Trials of a nanobody against an SCO family protein

Our target is an SCO family protein from Myxococcota, or possibly one domain of it.

Target sequence: MSQSESVGAATAPDEDAFARARMPPPEERGNWLRRLFVRYPWHLSAVVGILCITWYGLRNRHIPEPPEVMFQVPAFSLVDQDGAVFSAETMQGDVWIASFFFTSCPSICPRITKAMMELQAKLDEADVPVRLVSFSVDPENDTPEVLKRYANTAGADEQRWRFVTGPRAEMESLVVGGFKTAMDPKEREGSVGMFDIAHTTKLVLIDRDGGVRGYYNTDPEGLDEVFHRSQHVLRAR

Starting nanobody, numbered sequentially along the chain: QVQLQESGGGLVQAGGSLRLSCAASGSDLIFKGMGWYRQAPGKQREFVAISLLLGTVYAGSVKGRFTISRDNAKNTVYLQMNSLEPEDTAVYYCNVVLGKSSYWGQGTQVTVSA

Backbone model:
């Protein structure tokens, strides 16, 4: 049988063969990423460079410094509105804001309670895990039952906001011997006993280790400040 | 683990007295709080009294009628219940607190008949 004719070797089939022959060799098929890199080296370098710059910028984002520790909350053992033990260990690991009040207070304590209600709403809306604690400075009259009713009237979230009473001597030791000692001397001058701390209308920011970080007013500026400073303290170690 | 042994419940006529006791075992540490709660049928558990390290706290409904005391050497808390009324009828639960941990008894029934 004679050899088949080599017909049309220089025709259209040869151009298709040349096109296929000019394609990358089969040994480079498994490295399509490497082939892409060879064809678009400047584009890939630019993309990697942008990703590196973006990643570097995100890693260098500043976190504001928290306020300095002024004082350590002393050991105490009290009870909350459910009669459960409330101590310094109860709050260990939590950032919290303390207020001072009593339920029979006619004028200043409604304002303090309203400020705490507003702070609770801000913390809830922002999903910020800061706790609230209100210490009664009239613990003999502010029984757990009385505080429970007061908390319900204030719309307190029991997981976020606790109301605290206990033996008068223990509360007085905590308030007078603790929280008042770090206050401005001028604010203490007219404040002799435990009852008078409520008249200062101050909120106290406490860190995870029981460190007092600052005293804040109950006006809108003070609430905004303690709301932001508590988040700085949360982010700190 | 701390285990609690409650005793002293029972049936008593109105105006009578009972003394509850709760002995804690499994620890040689002083408890931060040793106290009593109660739960009447169909009601939520409510605070009755607690002995803290430096004082006591009573529910308003029992103040002046009930007396809590404790013996740290025996790790035992006592609730002396005087002038009992039918509304004091409940299951009384002992609660003790050690550090951050809270331990509960199984409860003891107190029934006050008219």
């Amino acid at each position: 049988m004679s050899q088949s004719e080599s017909v049309g070797a220089a025709t259209a089939p040869d151009e298709d063969a040349f096109a296929r022959a000019r394609m990358p060799p089969p040994e480079e098929r498994g490295n399509w990423l490497r082939r892409l890199f060879v064809r678009y080296p400047w584009h890939l370098s630019a993309v990697v460079g942008i990703l590196c710059i973006t990643w570097y910028g995100l890693r260098n984002r500043h976190i504001p410094e928290p306020p300095e520790v002024m004082f350590q909350v002393p050991a105490f053992s009290l009870v909350d509105q459910d009669g459960a033990v409330f101590s310094a260990e109860t709050m260990q690991g939590d950032v919290w804001i303390a207020s001072f009040f009593f339920t029979s207070c006619p004028s200043i304590c409604p304002r303090i309670t309203k400020a705490m209600m507003e702070l609770q709403a801000k913390l809830d809306e922002a999903d910020v895990p800061v706790r609230l604690v209100s210490f009664s400075v009239d613990p003999e009259n502010d029984t757990p039952e009385v505080l429970k009713r007061y908390a319900n009237t204030a719309g307190a979230d029991e997981q976020r906001w606790r109301f605290v009473t206990g033996p008068r001597a223990e509360m007085e030791s905590l308030v007078v011997g603790g929280f008042k000692t770090a206050m401005d001397p001028k604010e203490r001058e007219g404040s002799v006993g435990m009852f008078d701390i409520a008249h200062t209308t101050k909120l106290v920011l406490i860190d995870r280790d029981g460190g007092v970080r600052g005293y804040y007013n109950t006006d809108p500026e003070g609430l905004d400040e303690v709301f932001h400073r508590s988040q700085h303290v949360l982010r700190a170690r | 683990q701390v285990q609690l042994q409650e005793s002293g419940g029972g049936l008593v006529q109105a105006g009578g007295s009972l003394r509850l006791s709760c002995a804690a075992s499994g620890s040689d540490l002083i408890f931060k709080g040793m106290g009593w709660y109660r739960q009447a049928p169909g009601k939520q558990r409510e605070f009755v009294a607690i002995s803290l390290l430096l004082g006591t706290v009573y529910a308003g409904s029992v103040k002046g009628r009930f007396t809590i005391s404790r013996d740290n050497a025996k790790n035992t808390v006592y609730l002396q219940m005087n002038s009992l009324e039918p509304e004091d009828t409940a299951v009384y639960y002992c609660n003790v607190v050690l550090g951050k941990s809270s331990y509960w008894g199984q409860g003891t029934q107190v029934t006050v008949s008219a």

Every structure and binding outcome here is a computed prediction, with no experimental measurement behind it.

We begin with L52K. In the starting design, our first parent, Leu52 of CDR2 rests against the target's Leu78, Val79 and Pro167. Were the binder to take on this mutation, the predicted result would be a large loss of binding. No reliable pose emerges, so we have no new contacts to inspect. Presumably this nonpolar patch has little to offer in return for pulling a charged group out of water.

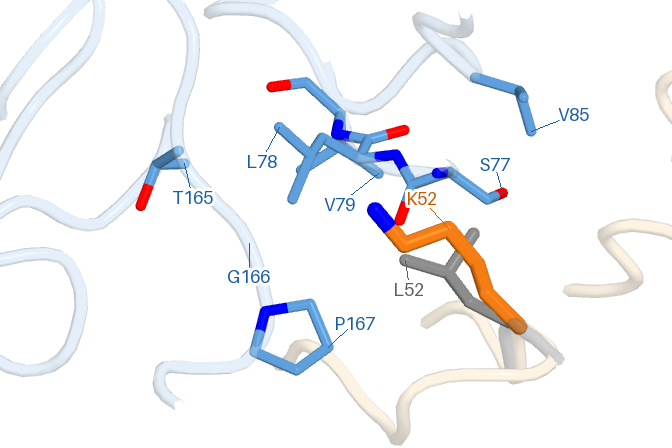
L52K laid onto the parent's pose near Leu78, Val79 and Pro167, with the old side chain in gray, the new one in orange and target residues in blue. Only one of the repeated predictions is pictured each time, with dashes for its possible hydrogen bonds; the description keeps to bonds found in a majority of the models.

Now to CDR1 and K32S. The binder's Lys32 lies against the target's Glu89, forms a salt bridge with it and hydrogen-bonds to Ser87. With serine here, we likely have a far poorer binder than the parent. Ser32 only grazes the target's Ser77 and Val85, and the binder's Tyr37 loses its hydrogen bond to the backbone of Ala84. Serine seems too short either to reach lysine's partners or to find useful ones of its own.

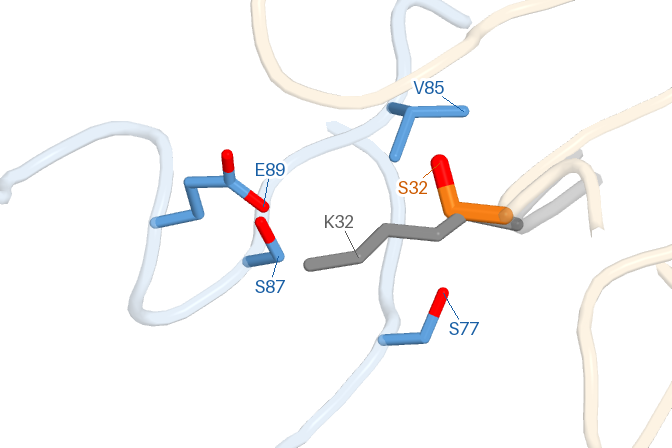
K32S, with the target's Ser77, Val85, Ser87 and Glu89.

Trial 3 is V57H. Val57, in the binder's CDR2, nestles among the target's Val79, Pro144, Gly166 and Pro167. Toward this target, the variant is predicted to be a much worse binder than the parent. It cannot be placed with confidence, but a reasonable inference is that a ring is too bulky for the largely nonpolar space that valine occupies.

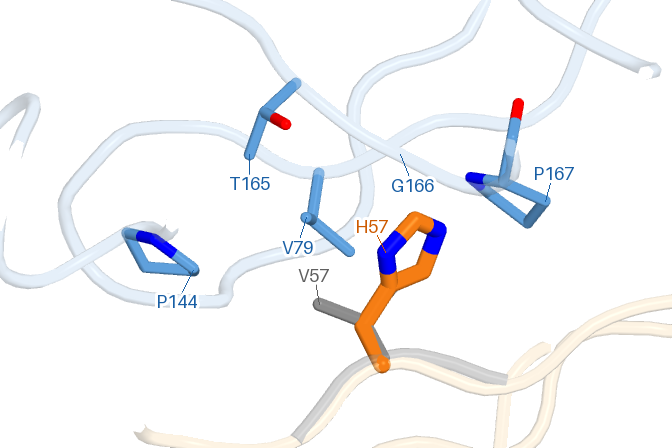
V57H laid onto the parent's pose, beside the target's Val79, Pro144, Gly166 and Pro167.

With V57Y we replace the same valine, in its niche between Val79 and the prolines. For the binder carrying it, the modelled association is strongly disfavored relative to the parent. Tyr57 keeps valine's contacts, packs against and hydrogen-bonds to the target's Thr165, and bonds to the backbone of Pro139. The binder's Leu52 also picks up Ser77. But look at the cost: the binder's Lys32, Tyr37 and Lys63 lose their hydrogen bonds to Ser87 and the backbones of Ala84 and Glu140, respectively. The large ring may be shifting the whole binder, so that local gains are paid for elsewhere.

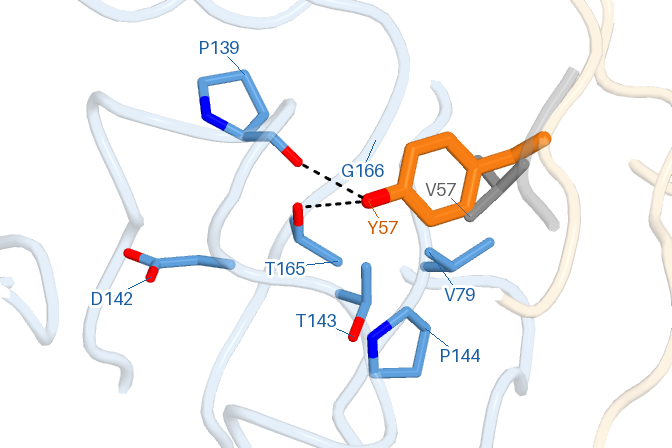
V57Y, with the target's Val79, Pro139, Pro144, Thr165 and Gly166.

In trial 5, L52T, we return to the leucine that covers the target's Leu78, Val79 and Pro167. The predicted effect on binding is strongly negative, and there is no dependable pose. Threonine is uncharged, so charge cannot be the whole story at this position. Being shorter and more polar than leucine, it probably leaves the patch poorly covered.

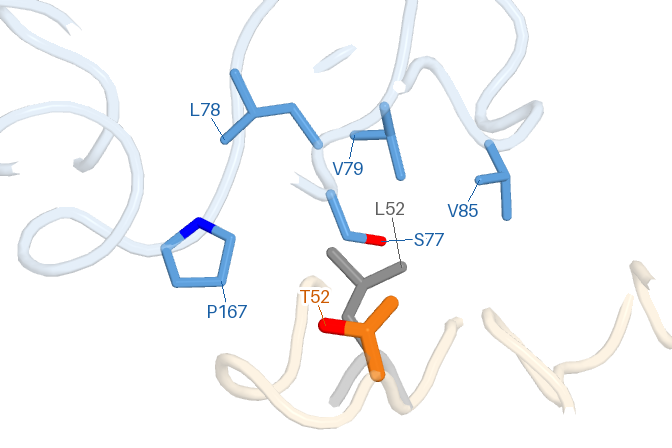
L52T laid onto the parent's pose, with the target's Leu78, Val79 and Pro167.

L52Y puts an aromatic ring in place of that leucine, over the same nonpolar patch. Were the binder to adopt it, we would expect a large loss of binding. Again the complex has no convincing arrangement. Taking lysine, threonine and tyrosine together, we can infer that the site wants both leucine's nonpolar character and something close to its size and shape.

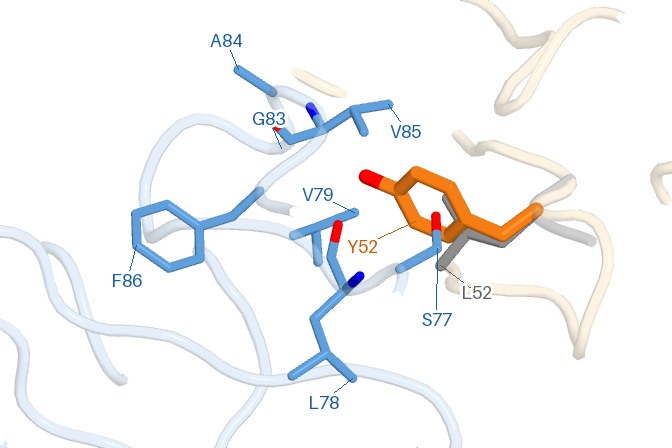
L52Y laid onto the parent's pose, near the target's Ser77, Leu78, Val79 and Val85.

Trial 7 is G55L, at a CDR2 glycine that just brushes the target's Pro167. This mutation likely gives a far poorer binder than the parent. No trustworthy pose results, and so faint a contact does little to explain the loss. Glycine can adopt backbone angles that other residues find costly, so the loop may need it to hold its neighbors in place. There may also simply be no room for leucine.

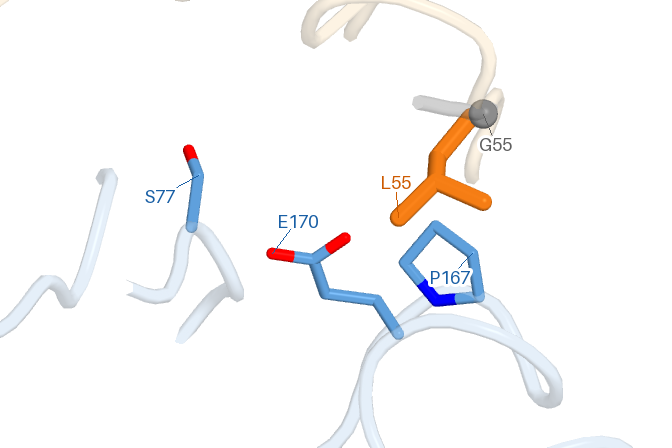
G55L laid onto the parent's pose, with the target's Ser77, Pro167 and Glu170.

Next comes I50H, also in CDR2, where the binder's Ile50 leans on the target's Val79. The variant is predicted to bind the target much less well than the parent. His50 leaves Val79 and makes only glancing contact with Gly83 and Val85, while the binder's Lys63 loses its bond to the Glu140 backbone. A flat, polar ring appears to be a poor substitute for branched hydrocarbon against this valine.

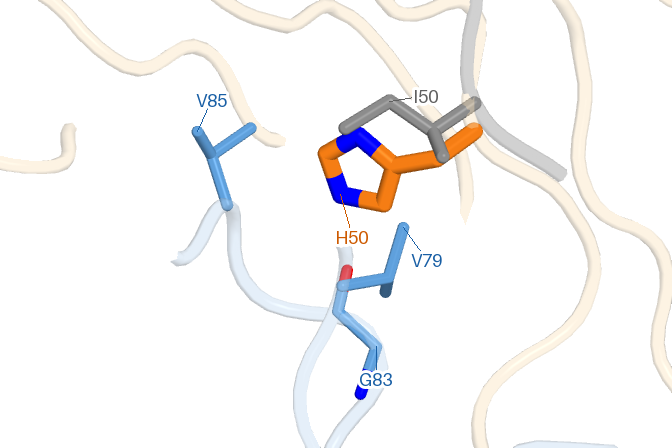
I50H, with the target's Val79, Gly83 and Val85.

For trial 9 we move to CDR3 and V97L. The binder's Val97 sits against Val85, on a strand of the target. With leucine here, association is strongly disfavored in the prediction. Leu97 still touches Val85, but the hydrogen bonds from the binder's Lys32 to Ser87 and from Tyr37 to the Ala84 backbone disappear. The chemistry is still nonpolar, so size is the likely culprit: the longer side chain may prop the surfaces apart.

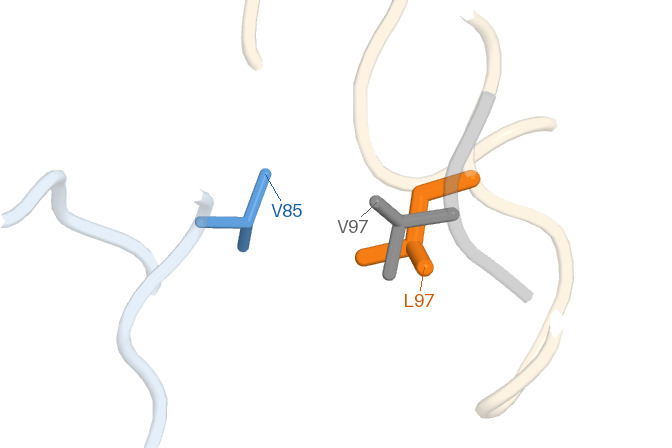
V97L, beside the target's Val85.

K32H replaces the binder's lysine that reaches the target's Ser87 and Glu89. Its computed effect on binding is strongly negative, and the pose is uncertain. Histidine is mostly uncharged at neutral pH and has less reach and flexibility than lysine. Like serine, it may be unable to keep the old interactions or supply a replacement.

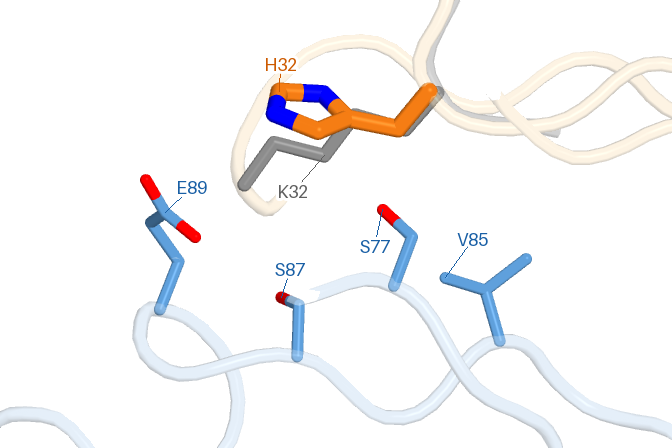
K32H, with the target's Ser77, Val85, Ser87 and Glu89.

Trial 11 is V97A, at the CDR3 valine facing the target's Val85. Were the binder to take on this mutation, the predicted result would be an improvement in binding, and so it becomes our new parent. Ala97 keeps the contact with Val85. The binder's Tyr37 loses its bond to the Ala84 backbone, just as it did with leucine, so that bond does not decide the outcome. The contacts alone don't explain the gain, but the order of alanine, valine and leucine suggests a tight spot where a smaller side chain lets the binder settle.

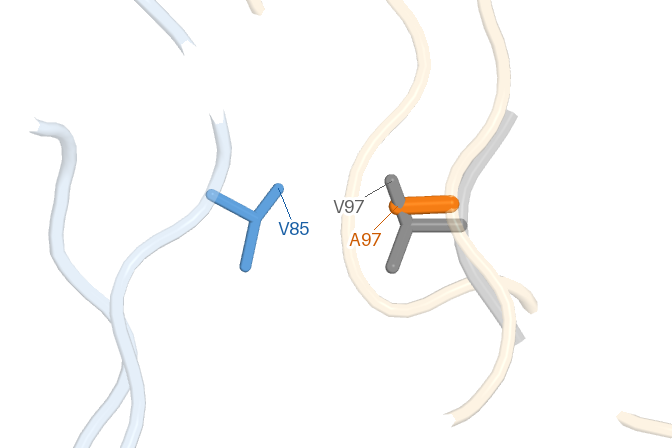
V97A, beside the target's Val85.

On this parent we try L54R. Leu54, in the binder's CDR2, lies against Glu170 on a helix of the target. With arginine here, we likely have a better binder than the parent, and we carry the mutation forward alongside V97A. Arg54 forms a salt bridge with Glu170. The gain plausibly comes from giving an acidic group a positive partner where it had only hydrocarbon. Compare lysine at position 52, in the same loop: whether a charge suits seems to depend on exactly what it faces.

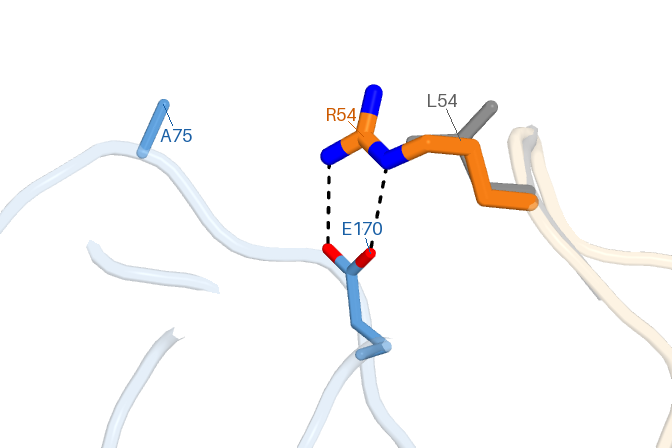
L54R, with the target's Ala75 and Glu170.

Trial 13 is G99D, at a CDR3 glycine with no lasting contact with the target. The variant is predicted to bind about as well as the parent, so we keep the glycine. Asp99 hydrogen-bonds to the target's Ser87 and presses against Glu89, which brings like charges close together. The new bond and the repulsion may roughly cancel.

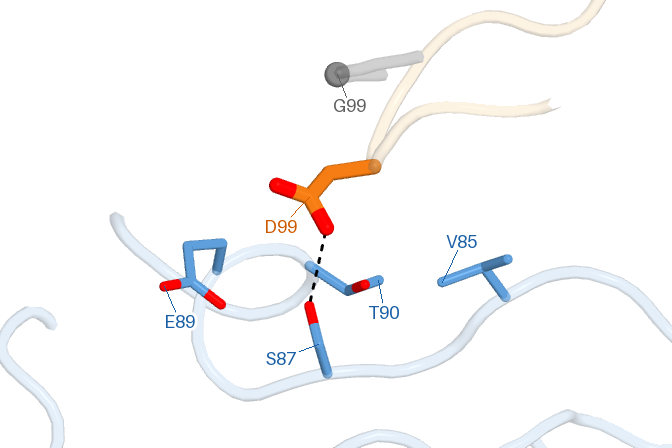
G99D, with the parent laid onto the new pose, near the target's Val85, Ser87, Glu89 and Thr90.

Now consider K32L. In the current parent, the binder's Lys32 holds its salt bridge to Glu89, though no longer the hydrogen bond to Ser87. For the binder carrying leucine, the modelled association is on par with the parent, and lysine stays. Leu32 gives up the salt bridge and rests on the target's Val85 instead. So the charge appears dispensable, at least in this parent, if nonpolar packing takes its place. Serine and histidine, tried in the starting design, apparently offered neither.

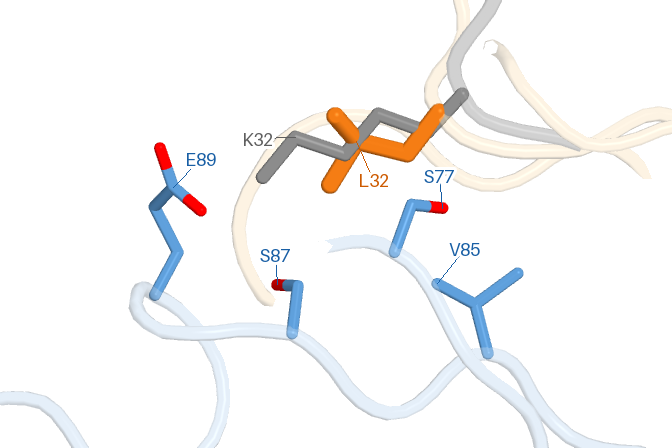
K32L, with the target's Ser77, Val85, Ser87 and Glu89.

Next door in CDR1 is G33V, where the binder's Gly33 lightly touches the target's Val85. The predicted effect on binding is strongly negative, and the parent stands. Val33 packs against Val85, and the binder's Ile50, Leu52 and Lys100 gain contacts with Gly83, Ser77 and Asp94, respectively, the last a salt bridge. Yet the binder's Lys32 loses its salt bridge to Glu89, and Lys63 its bond to the Glu140 backbone. As at position 97, extra bulk facing Val85 seems to push the binder into a less favorable position, despite the new contacts.

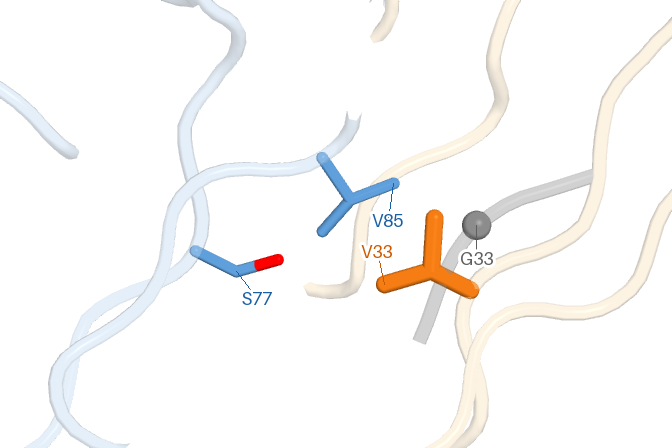
G33V, with the target's Ser77 and Val85.

The best design overall therefore carries V97A and L54R. It is predicted to bind far better than the starting nanobody, and its interface is modelled with confidence.

Final sequence: QVQLQESGGGLVQAGGSLRLSCAASGSDLIFKGMGWYRQAPGKQREFVAISLLRGTVYAGSVKGRFTISRDNAKNTVYLQMNSLEPEDTAVYYCNVALGKSSYWGQGTQVTVSA

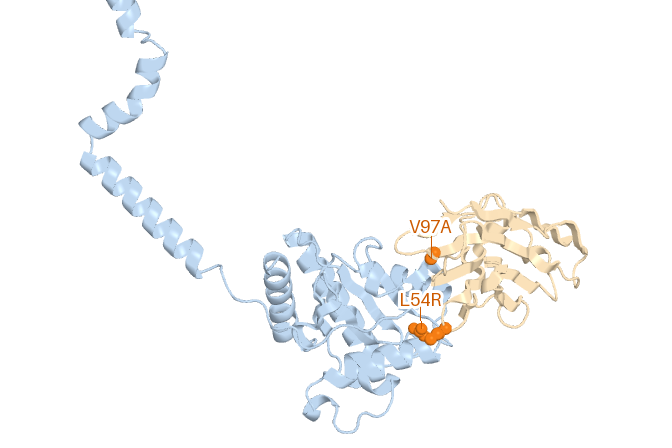
The whole final complex, with the target in pale blue, the binder in pale orange and the side chains that differ from the start as orange spheres.

So what does this target want? The predictions favor a closely fitted aliphatic center in the binder's CDR2: Ile50 on the target's Val79, Leu52 across Leu78, Val79 and Pro167, and Val57 among Val79, Pro144, Gly166 and Pro167. They favor small residues at the apparent tight spots, with glycine at binder positions 33 and 55 and alanine at 97. At position 54 they favor a positive side chain, arginine, to meet Glu170. Position 32 can take either lysine for Glu89 or leucine for Val85.

The binder's framework supports all this, although no trial mutates it. Phe47 lies against the target's Gly83 and Pro144, Tyr37 and Lys63 hydrogen-bond to the backbones of Gly83 and Glu140, and the backbone of Gly60 bonds to Glu145.

The predictions argue against rings or polar groups in the aliphatic center, serine or histidine at position 32, and added bulk at 33, 55 or 97, and they show no benefit from an aspartate beside the target's Glu89. Above all, they favor side chains that fit the space available over ones that add contacts locally while disturbing the rest of the interface.